# Mutating a minibinder against a PPOX class F420-dependent oxidoreductase

The surface this binder covered on its target, a PPOX class F420-dependent oxidoreductase, was a stretch of beta strand flanked by aromatic side chains, with acidic and basic residues around the rim. The binder was a three-helix protein of 67 residues.

Target sequence: MESIPEAFRDLFERETFANFATLMPGGTPQVTPVWIDRDDEGHLLVNTARGRRKTKNVERDPKVGVCVMDPDDPYRYVSVRGEVVEVTEDGAVEHIDELARRYMDVEEYPNHGEEAGPRVIVRIRPDRVVTSGE

Starting binder sequence: GLENMTPEEQLAKLKEAAEAADVTDGTGEDEEKGDEAMAIIFELAAIMYKTPQGRKNFHEVQAKYLL

In silico complex, binder last:
């Protein structure tokens, strides 16, 4: 497991632009924009819902990629190859509220109860970390 | 192009694309329409991220349809 260098940890603690790559049936990638976070152990966290294609993809094949770009400096980014180690509903509602405060500047996620499936945290072990910029 | 739209027109276009992507997400039906919708979403992200209000508008749609 590789770690995110200290100089780039801010990209996981504030509003940023993240792309999440997962593998479709047949092995071709799907890339979608997500909100990104990390836990105290250094895993990356993506909050999504059961029933989403990205969620189905990772439950079948846990190999993933994440690219987190500084929205104020497109030459500054972190690129991660990793593997999903957990998909859990535990704490997922609280987690999307926290992300909504960060990304939308609201007290809680405004769309609770409007999705077809429950919220989940996708927990990702970083296996290779590549950085660009300062 | 999308850059020449007003912010209100860009937001409306984003909602349309995000809804189309949401309808095809998870089902496997009309993957080509879903791919076309995602291309519009990524193009609008690049445009809207240039301003604080554009970023906020993008995140609201993302939260509703794409996460």
């Amino acid at each position: 497991m590789e770690s995110i260098p200290e100089a780039f940890r801010d990209l996981f603690e504030r509003e940023t632009f993240a792309n999440f790559a997962t593998l479709m049936p047949g092995g071709t990638p799907q890339v979608t924009p997500v909100w990104i976070d990390r836990d105290d152990e250094g895993h990356l966290l993506v909050n999504t819902a059961r029933g989403r294609r990205k969620t189905k993809n990772v439950e079948r094949d846990p190999k993933v990629g994440v690219c987190v770009m500084d929205p104020d400096d497109p030459y500054r980014y972190v690129s991660v190859r990793g593997e999903v180690v957990e998909v859990t509903e535990d704490g997922a509602v609280e987690h999307i509220d926290e992300l909504a405060r960060r990304y939308m500047d609201v007290e809680e996620y405004p769309n609770h109860g409007e999705e077809a499936g429950p919220r989940v945290i996708v927990r990702i072990r970083p296996d290779r970390v590549v950085t660009s910029g300062e | 192009g999308l850059e020449n739209m007003t912010p209100e027109e860009q937001l409306a276009k984003l909602k349309e694309a995000a809804e189309a992507a949401d309808v095809t997400d998870g089902t496997g039906e009309d993957e080509e329409k879903g791919d076309e919708a995602m291309a519009i979403i990524f193009e609008l992200a690049a445009i809207m991220y240039k301003t604080p209000q554009g970023r906020k508008n993008f995140h609201e749609v993302q939260a509703k349809y794409l996460l």

Every structure and outcome here was computed, and none was checked by experiment.

At the start, binder helix 1 met target Arg52 and Arg53, helix 2 lay over Phe17 and Pro33, and helix 3 ran past Trp35 and Met104. Each mutant was made from, and compared with, the parent sequence, meaning the best design up to that point.

## A45S/L67S

In the A45S/L67S mutant, predicted binding was weaker than in the parent sequence. Binder Ser45 still rested on target Phe17, as alanine had. At the binder's C-terminus, Ser67 hydrogen-bonded to the backbone of target Trp35 but lost leucine's packing on Val34 and Trp35. That may have been a poor trade, although neither mutation was tested alone.

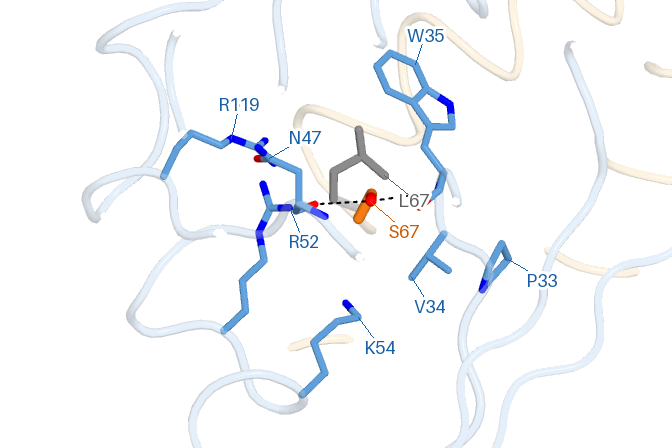
L67S, with the old side chain gray, the new one orange, and target residues including Val34 and Trp35 blue. Only one of the repeated predictions is pictured each time, with dashes for its possible hydrogen bonds; the description keeps to bonds found in a majority of the models.

## A63P

Under A63P, the modelled interface became much weaker. Binder Ala63 had nestled against target Trp35 and Met104, its backbone hydrogen-bonded to Tyr109. The mutant could not be placed reliably. Proline lacks an amide hydrogen and may have distorted helix 3.

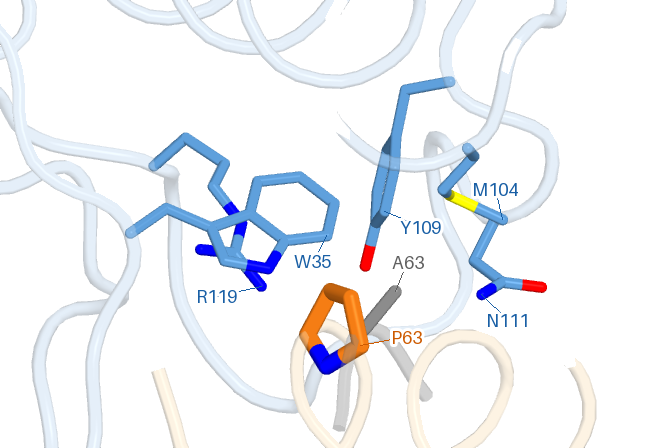
A63P beside target Trp35, Met104 and Tyr109.

## D22Y

D22Y appeared to leave predicted affinity higher. Binder Asp22 had formed a salt bridge with target Arg52, whereas tyrosine packed against that arginine and hydrogen-bonded to Glu115. Aromatic rings often sit well on arginine's flat guanidinium group, which could explain the gain. D22Y was carried forward.

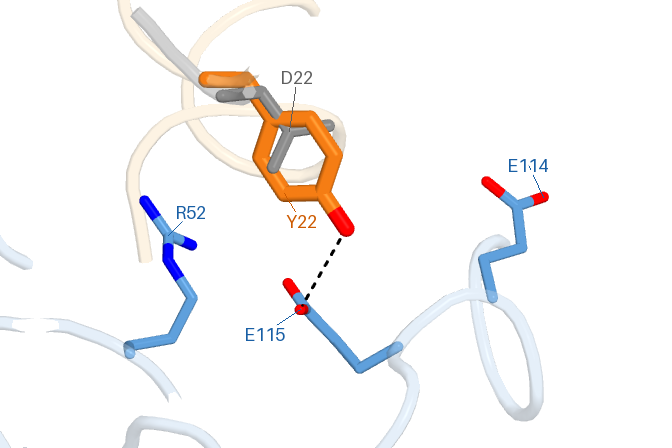
D22Y with target Arg52, Glu114 and Glu115.

## A63N/L66W

When the binder underwent A63N/L66W, its complex was predicted to form far less readily. Binder Ala63 had packed on target Trp35 and Met104, while Leu66 had bonded to target Lys54 through its backbone. No trustworthy arrangement emerged for the mutant, so contacts could not separate the effect of a polar asparagine from that of a bulky tryptophan.

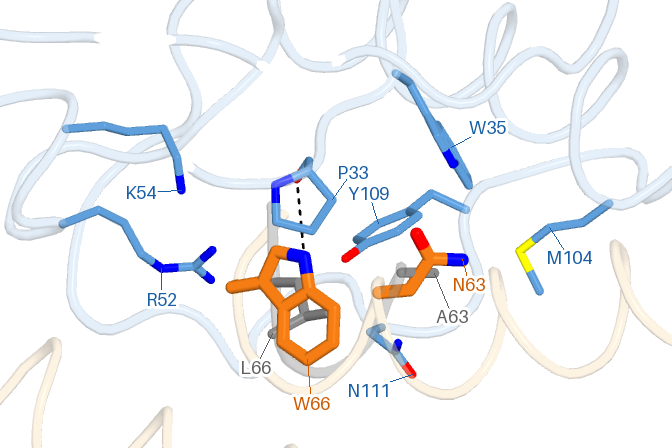
A63N/L66W near target Trp35, Lys54 and Met104.

## R55I/L67Y

The R55I/L67Y change seemed to hurt predicted binding badly. Binder Arg55 had held target Pro71 and formed a salt bridge with Asp72, but isoleucine made no lasting contact. Binder Tyr67 kept target Trp35 while exchanging Val34 for Phe17 and Pro33. The binder shifted, and helix 1 lost contacts with target Arg52. Lost charge, added bulk or both could have been responsible.

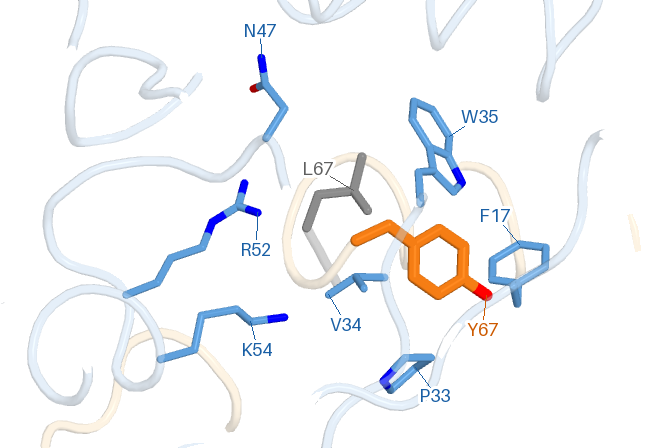
L67Y among target Phe17, Pro33, Val34 and Trp35.

## M38L/F42R

The M38L/F42R mutant had a weaker computed hold on the target than the parent sequence. Binder residue 38 moved from target Pro33 to Gln30 and Thr32. Binder Phe42 had covered target Phe17, Val31 and Pro33, whereas arginine offered only a hydrogen bond to the Val31 backbone. A charge plausibly suited this nonpolar patch poorly, though M38L may have contributed.

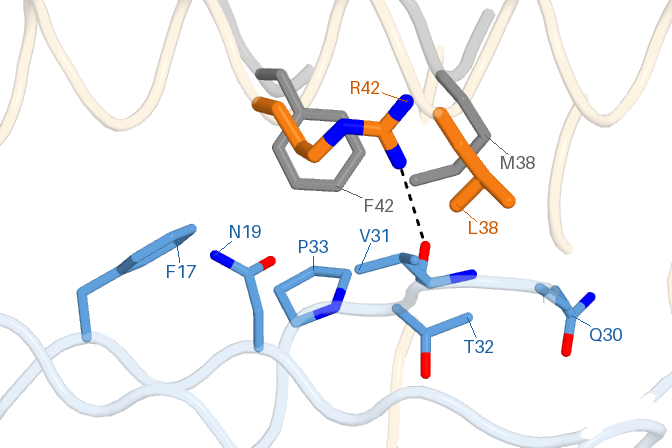
M38L/F42R against target Phe17 and Gln30 through Pro33.

## A20I/H59I

With A20I/H59I, the predicted interface grew stronger. Binder residue 20 had no stable target contact before or after. Binder Ile59 gave up histidine's hydrogen bond to the backbone of target Tyr103, kept the packing on Glu15 and Tyr103, and added Trp35. A branched hydrocarbon may have fitted these aromatics better, but an indirect effect of Ile20 remained possible. Both mutations joined the parent sequence.

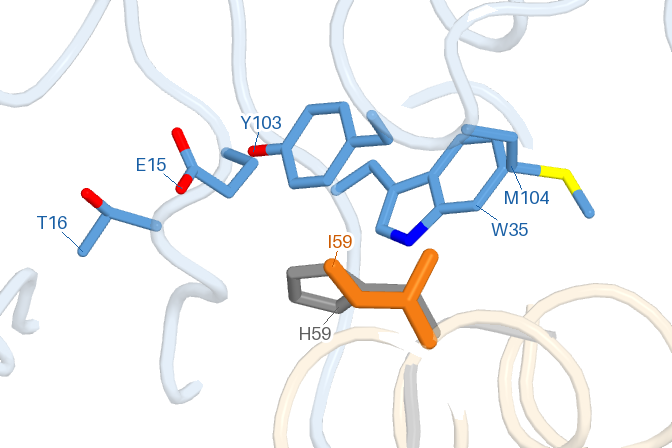
H59I beside target Glu15, Trp35 and Tyr103.

## F42P/E60A

F42P/E60A apparently left computed affinity far lower. Binder Pro42 retained none of phenylalanine's packing on target Val31, Thr32 and Pro33, and it may also have kinked helix 2. Binder residue 60 only grazed target Met104 in either form, making proline the likelier, though unproven, cause.

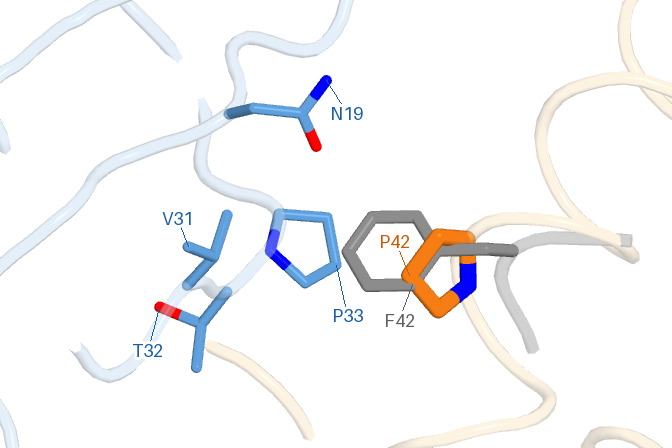
F42P with target Val31, Thr32 and Pro33.

## I59Y/A63M

Once the binder carried I59Y/A63M, the complex was expected to form much less readily. Binder Ile59 and Ala63 had both leaned on target Trp35, one helical turn apart. Enlarging them together may have crowded that face, but there was no dependable model of the complex to confirm it.

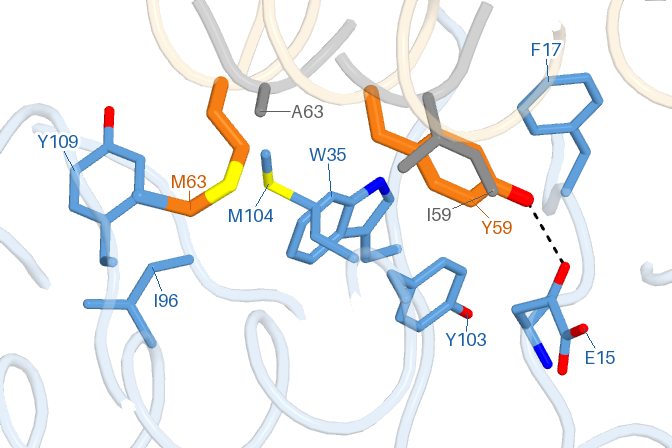
I59Y/A63M near target Trp35, Tyr103 and Met104.

## Y22H/E60Q

The Y22H/E60Q change seemed to do essentially nothing to predicted binding. Binder His22 hydrogen-bonded to target Arg52 where tyrosine had packed against it, perhaps an even exchange. Binder Gln60 brushed target Met104, as glutamate had. The parent sequence stayed as it was.

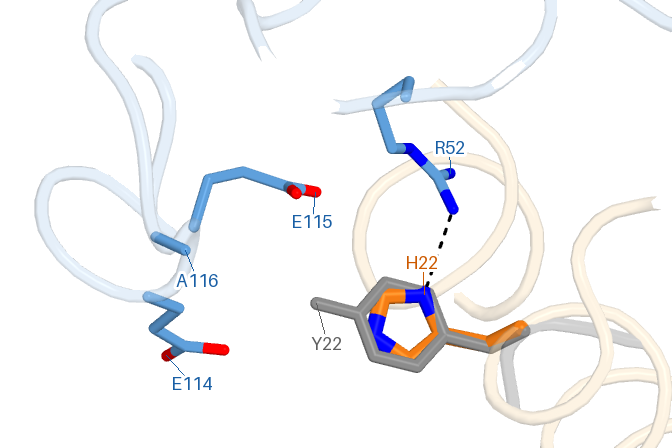
Y22H with target Arg52 and Glu114 through Ala116.

## D25F

In the D25F mutant, the modelled association was weaker than in the parent sequence. Binder Asp25 had made a salt bridge with target Arg52 and a hydrogen bond to the Arg53 backbone. Phenylalanine kept only the packing on Arg53, suggesting that the carboxylate mattered at this basic edge.

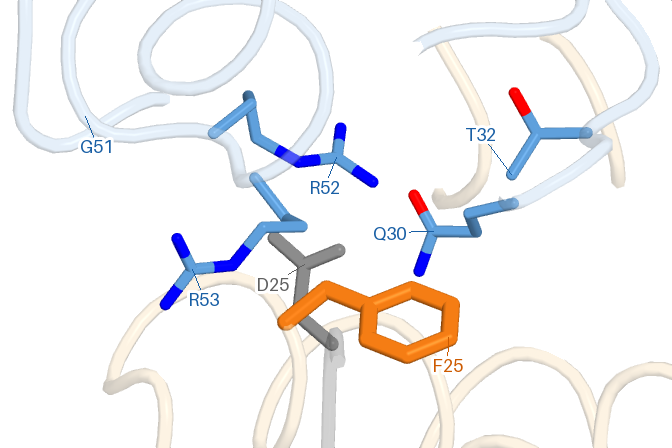
D25F beside target Arg52 and Arg53.

## F42L

Under F42L, the computed interface became neither clearly stronger nor weaker. Binder Leu42 kept target Pro33 but no longer reached Val31 or Thr32. Binder Met38 and Phe58 picked up target Thr32 and Pro33, respectively, possibly compensating. An aromatic ring thus seemed dispensable here, although the parent sequence retained Phe42.

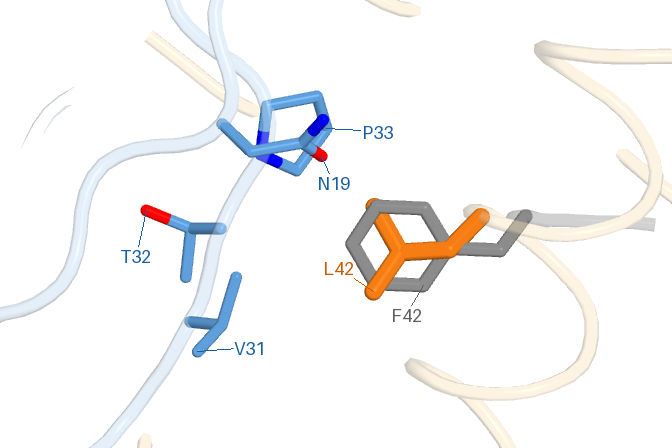
F42L against target Val31, Thr32 and Pro33.

## I59W/A63W

It appeared that I59W/A63W left predicted affinity much lower. Binder Trp59 moved off target Glu15 and Tyr103 toward Pro33, Val34 and Met104, while binder Trp63 extended to target Val106 and Pro110. However, the backbone bond to target Tyr109 disappeared, as did binder Asp25's salt bridge with target Arg52. The large rings probably gained their packing at the expense of the overall fit.

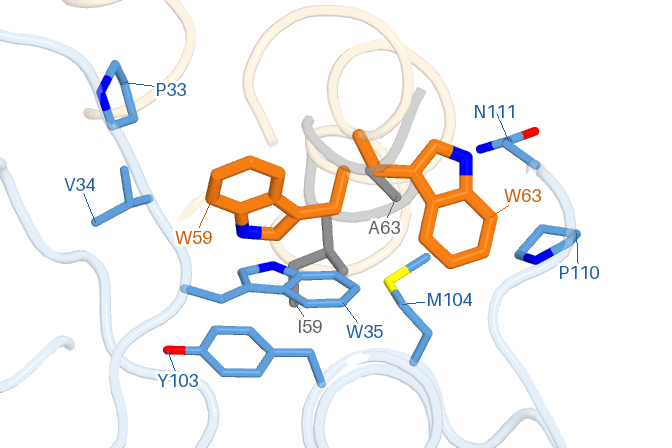
I59W/A63W among target Pro33, Trp35, Met104 and Pro110.

## A63F/L67Y

With A63F/L67Y in the binder, the complex was predicted to assemble far less readily. Binder Phe63 packed on target Tyr109 instead of hydrogen-bonding to it, and binder Tyr67 spread onto target Phe17 and Pro33. The binder changed position, and its Asp25 lost the salt bridge to target Arg52. Both Tyr67 mutants had now shifted, hinting at limited room, though each carried another mutation.

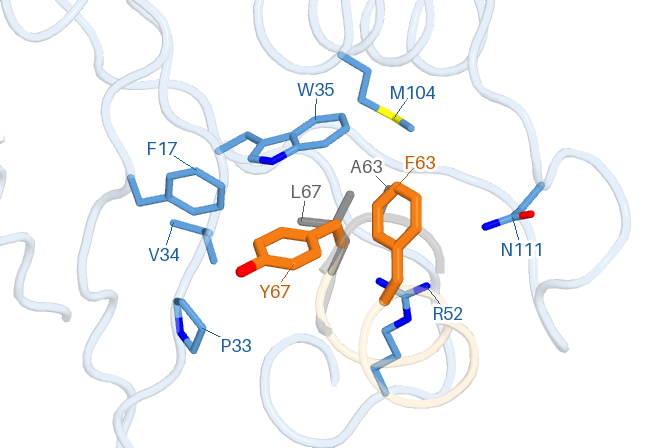
A63F/L67Y near target Phe17, Trp35 and Met104.

## Y22F/G26V

The Y22F/G26V change seemed to help predicted binding. Binder Phe22 stayed on target Arg52 and added Ala116. Binder Gly26 had skimmed target Arg53, while valine lightly met Gly51, Arg52, Lys56 and Ala116. Binder Asp25 also gained a hydrogen bond to target Gln30. Better ring packing or a steadier helix without glycine could each have contributed, and both mutations were kept.

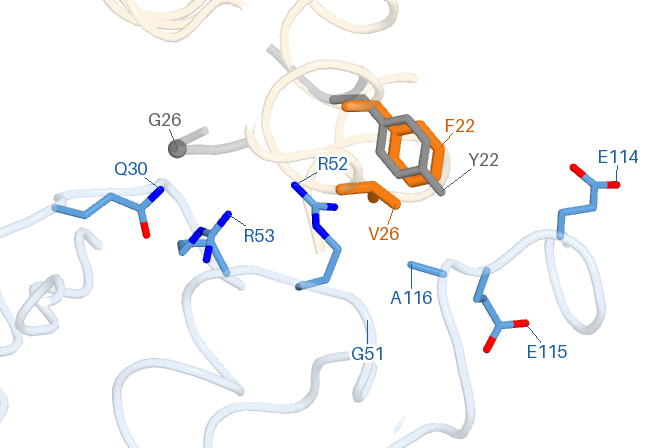
Y22F/G26V with target Gly51, Arg52, Arg53 and Ala116.

## F22W/D25H

In the F22W/D25H mutant, computed binding was far weaker than in the parent sequence. Binder Trp22 only glanced off target Arg52 and Ala116, where phenylalanine had packed. Binder His25 lost aspartate's salt bridge to target Arg52 and its hydrogen bonds to Gln30 and Arg53. This echoed D25F, although tryptophan's share of the loss was unknown.

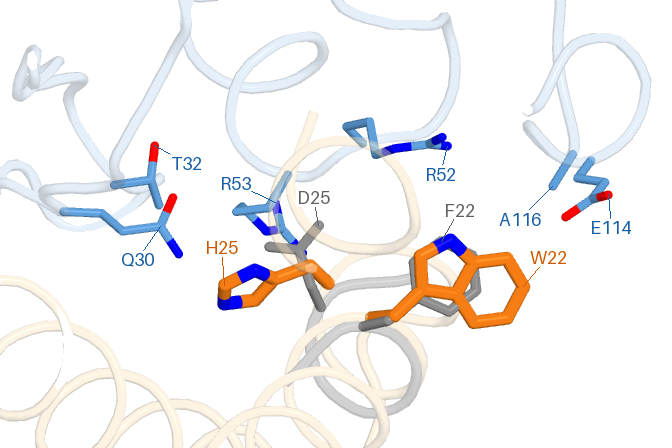
F22W/D25H beside target Gln30, Arg52, Arg53 and Ala116.

## The best design and what the target wanted

The Y22F/G26V mutant was the best overall. It differed from the start by A20I/D22F/G26V/H59I and had a confidently modelled interface with far better predicted binding.

Final binder sequence: GLENMTPEEQLAKLKEAAEIAFVTDVTGEDEEKGDEAMAIIFELAAIMYKTPQGRKNFIEVQAKYLL

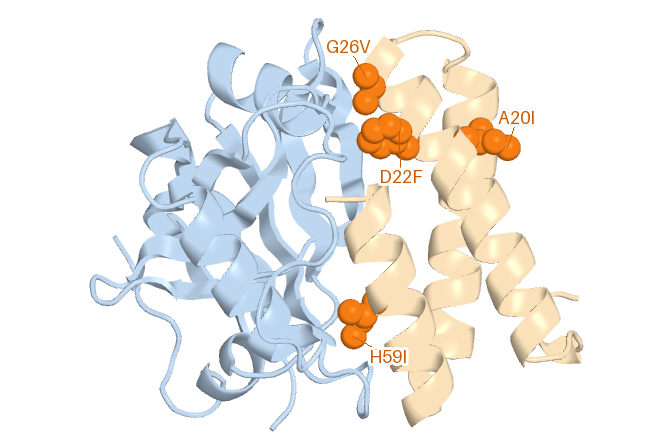
The final complex, with the target pale blue, the binder pale orange and side chains changed from the start as orange spheres.

At target Arg52 and Arg53, the predictions favored a single aromatic ring at binder position 22 alongside aspartate at 25. Replacing an aspartate with a ring helped at 22 and hurt at 25, perhaps because Asp25 also bonded to the target backbone.

Over target Pro33, they favored a hydrophobic residue at binder position 42, with leucine about as good as phenylalanine. Around target Trp35, the preferred binder set was isoleucine at 59, a small alanine at 63 and leucine at 67. The best design also kept binder Tyr49 and Phe58 on target Phe17, and binder Arg55 paired with target Asp72, though none of these was tested alone.

The predictions disfavored proline in the contacting helices, loss of the Asp25 carboxylate, and combinations that put polar residues on nonpolar patches or large rings around target Trp35. Above all, they favored leaving binder Ala63 alone: every mutant that replaced it fared far worse, although only proline was tried by itself.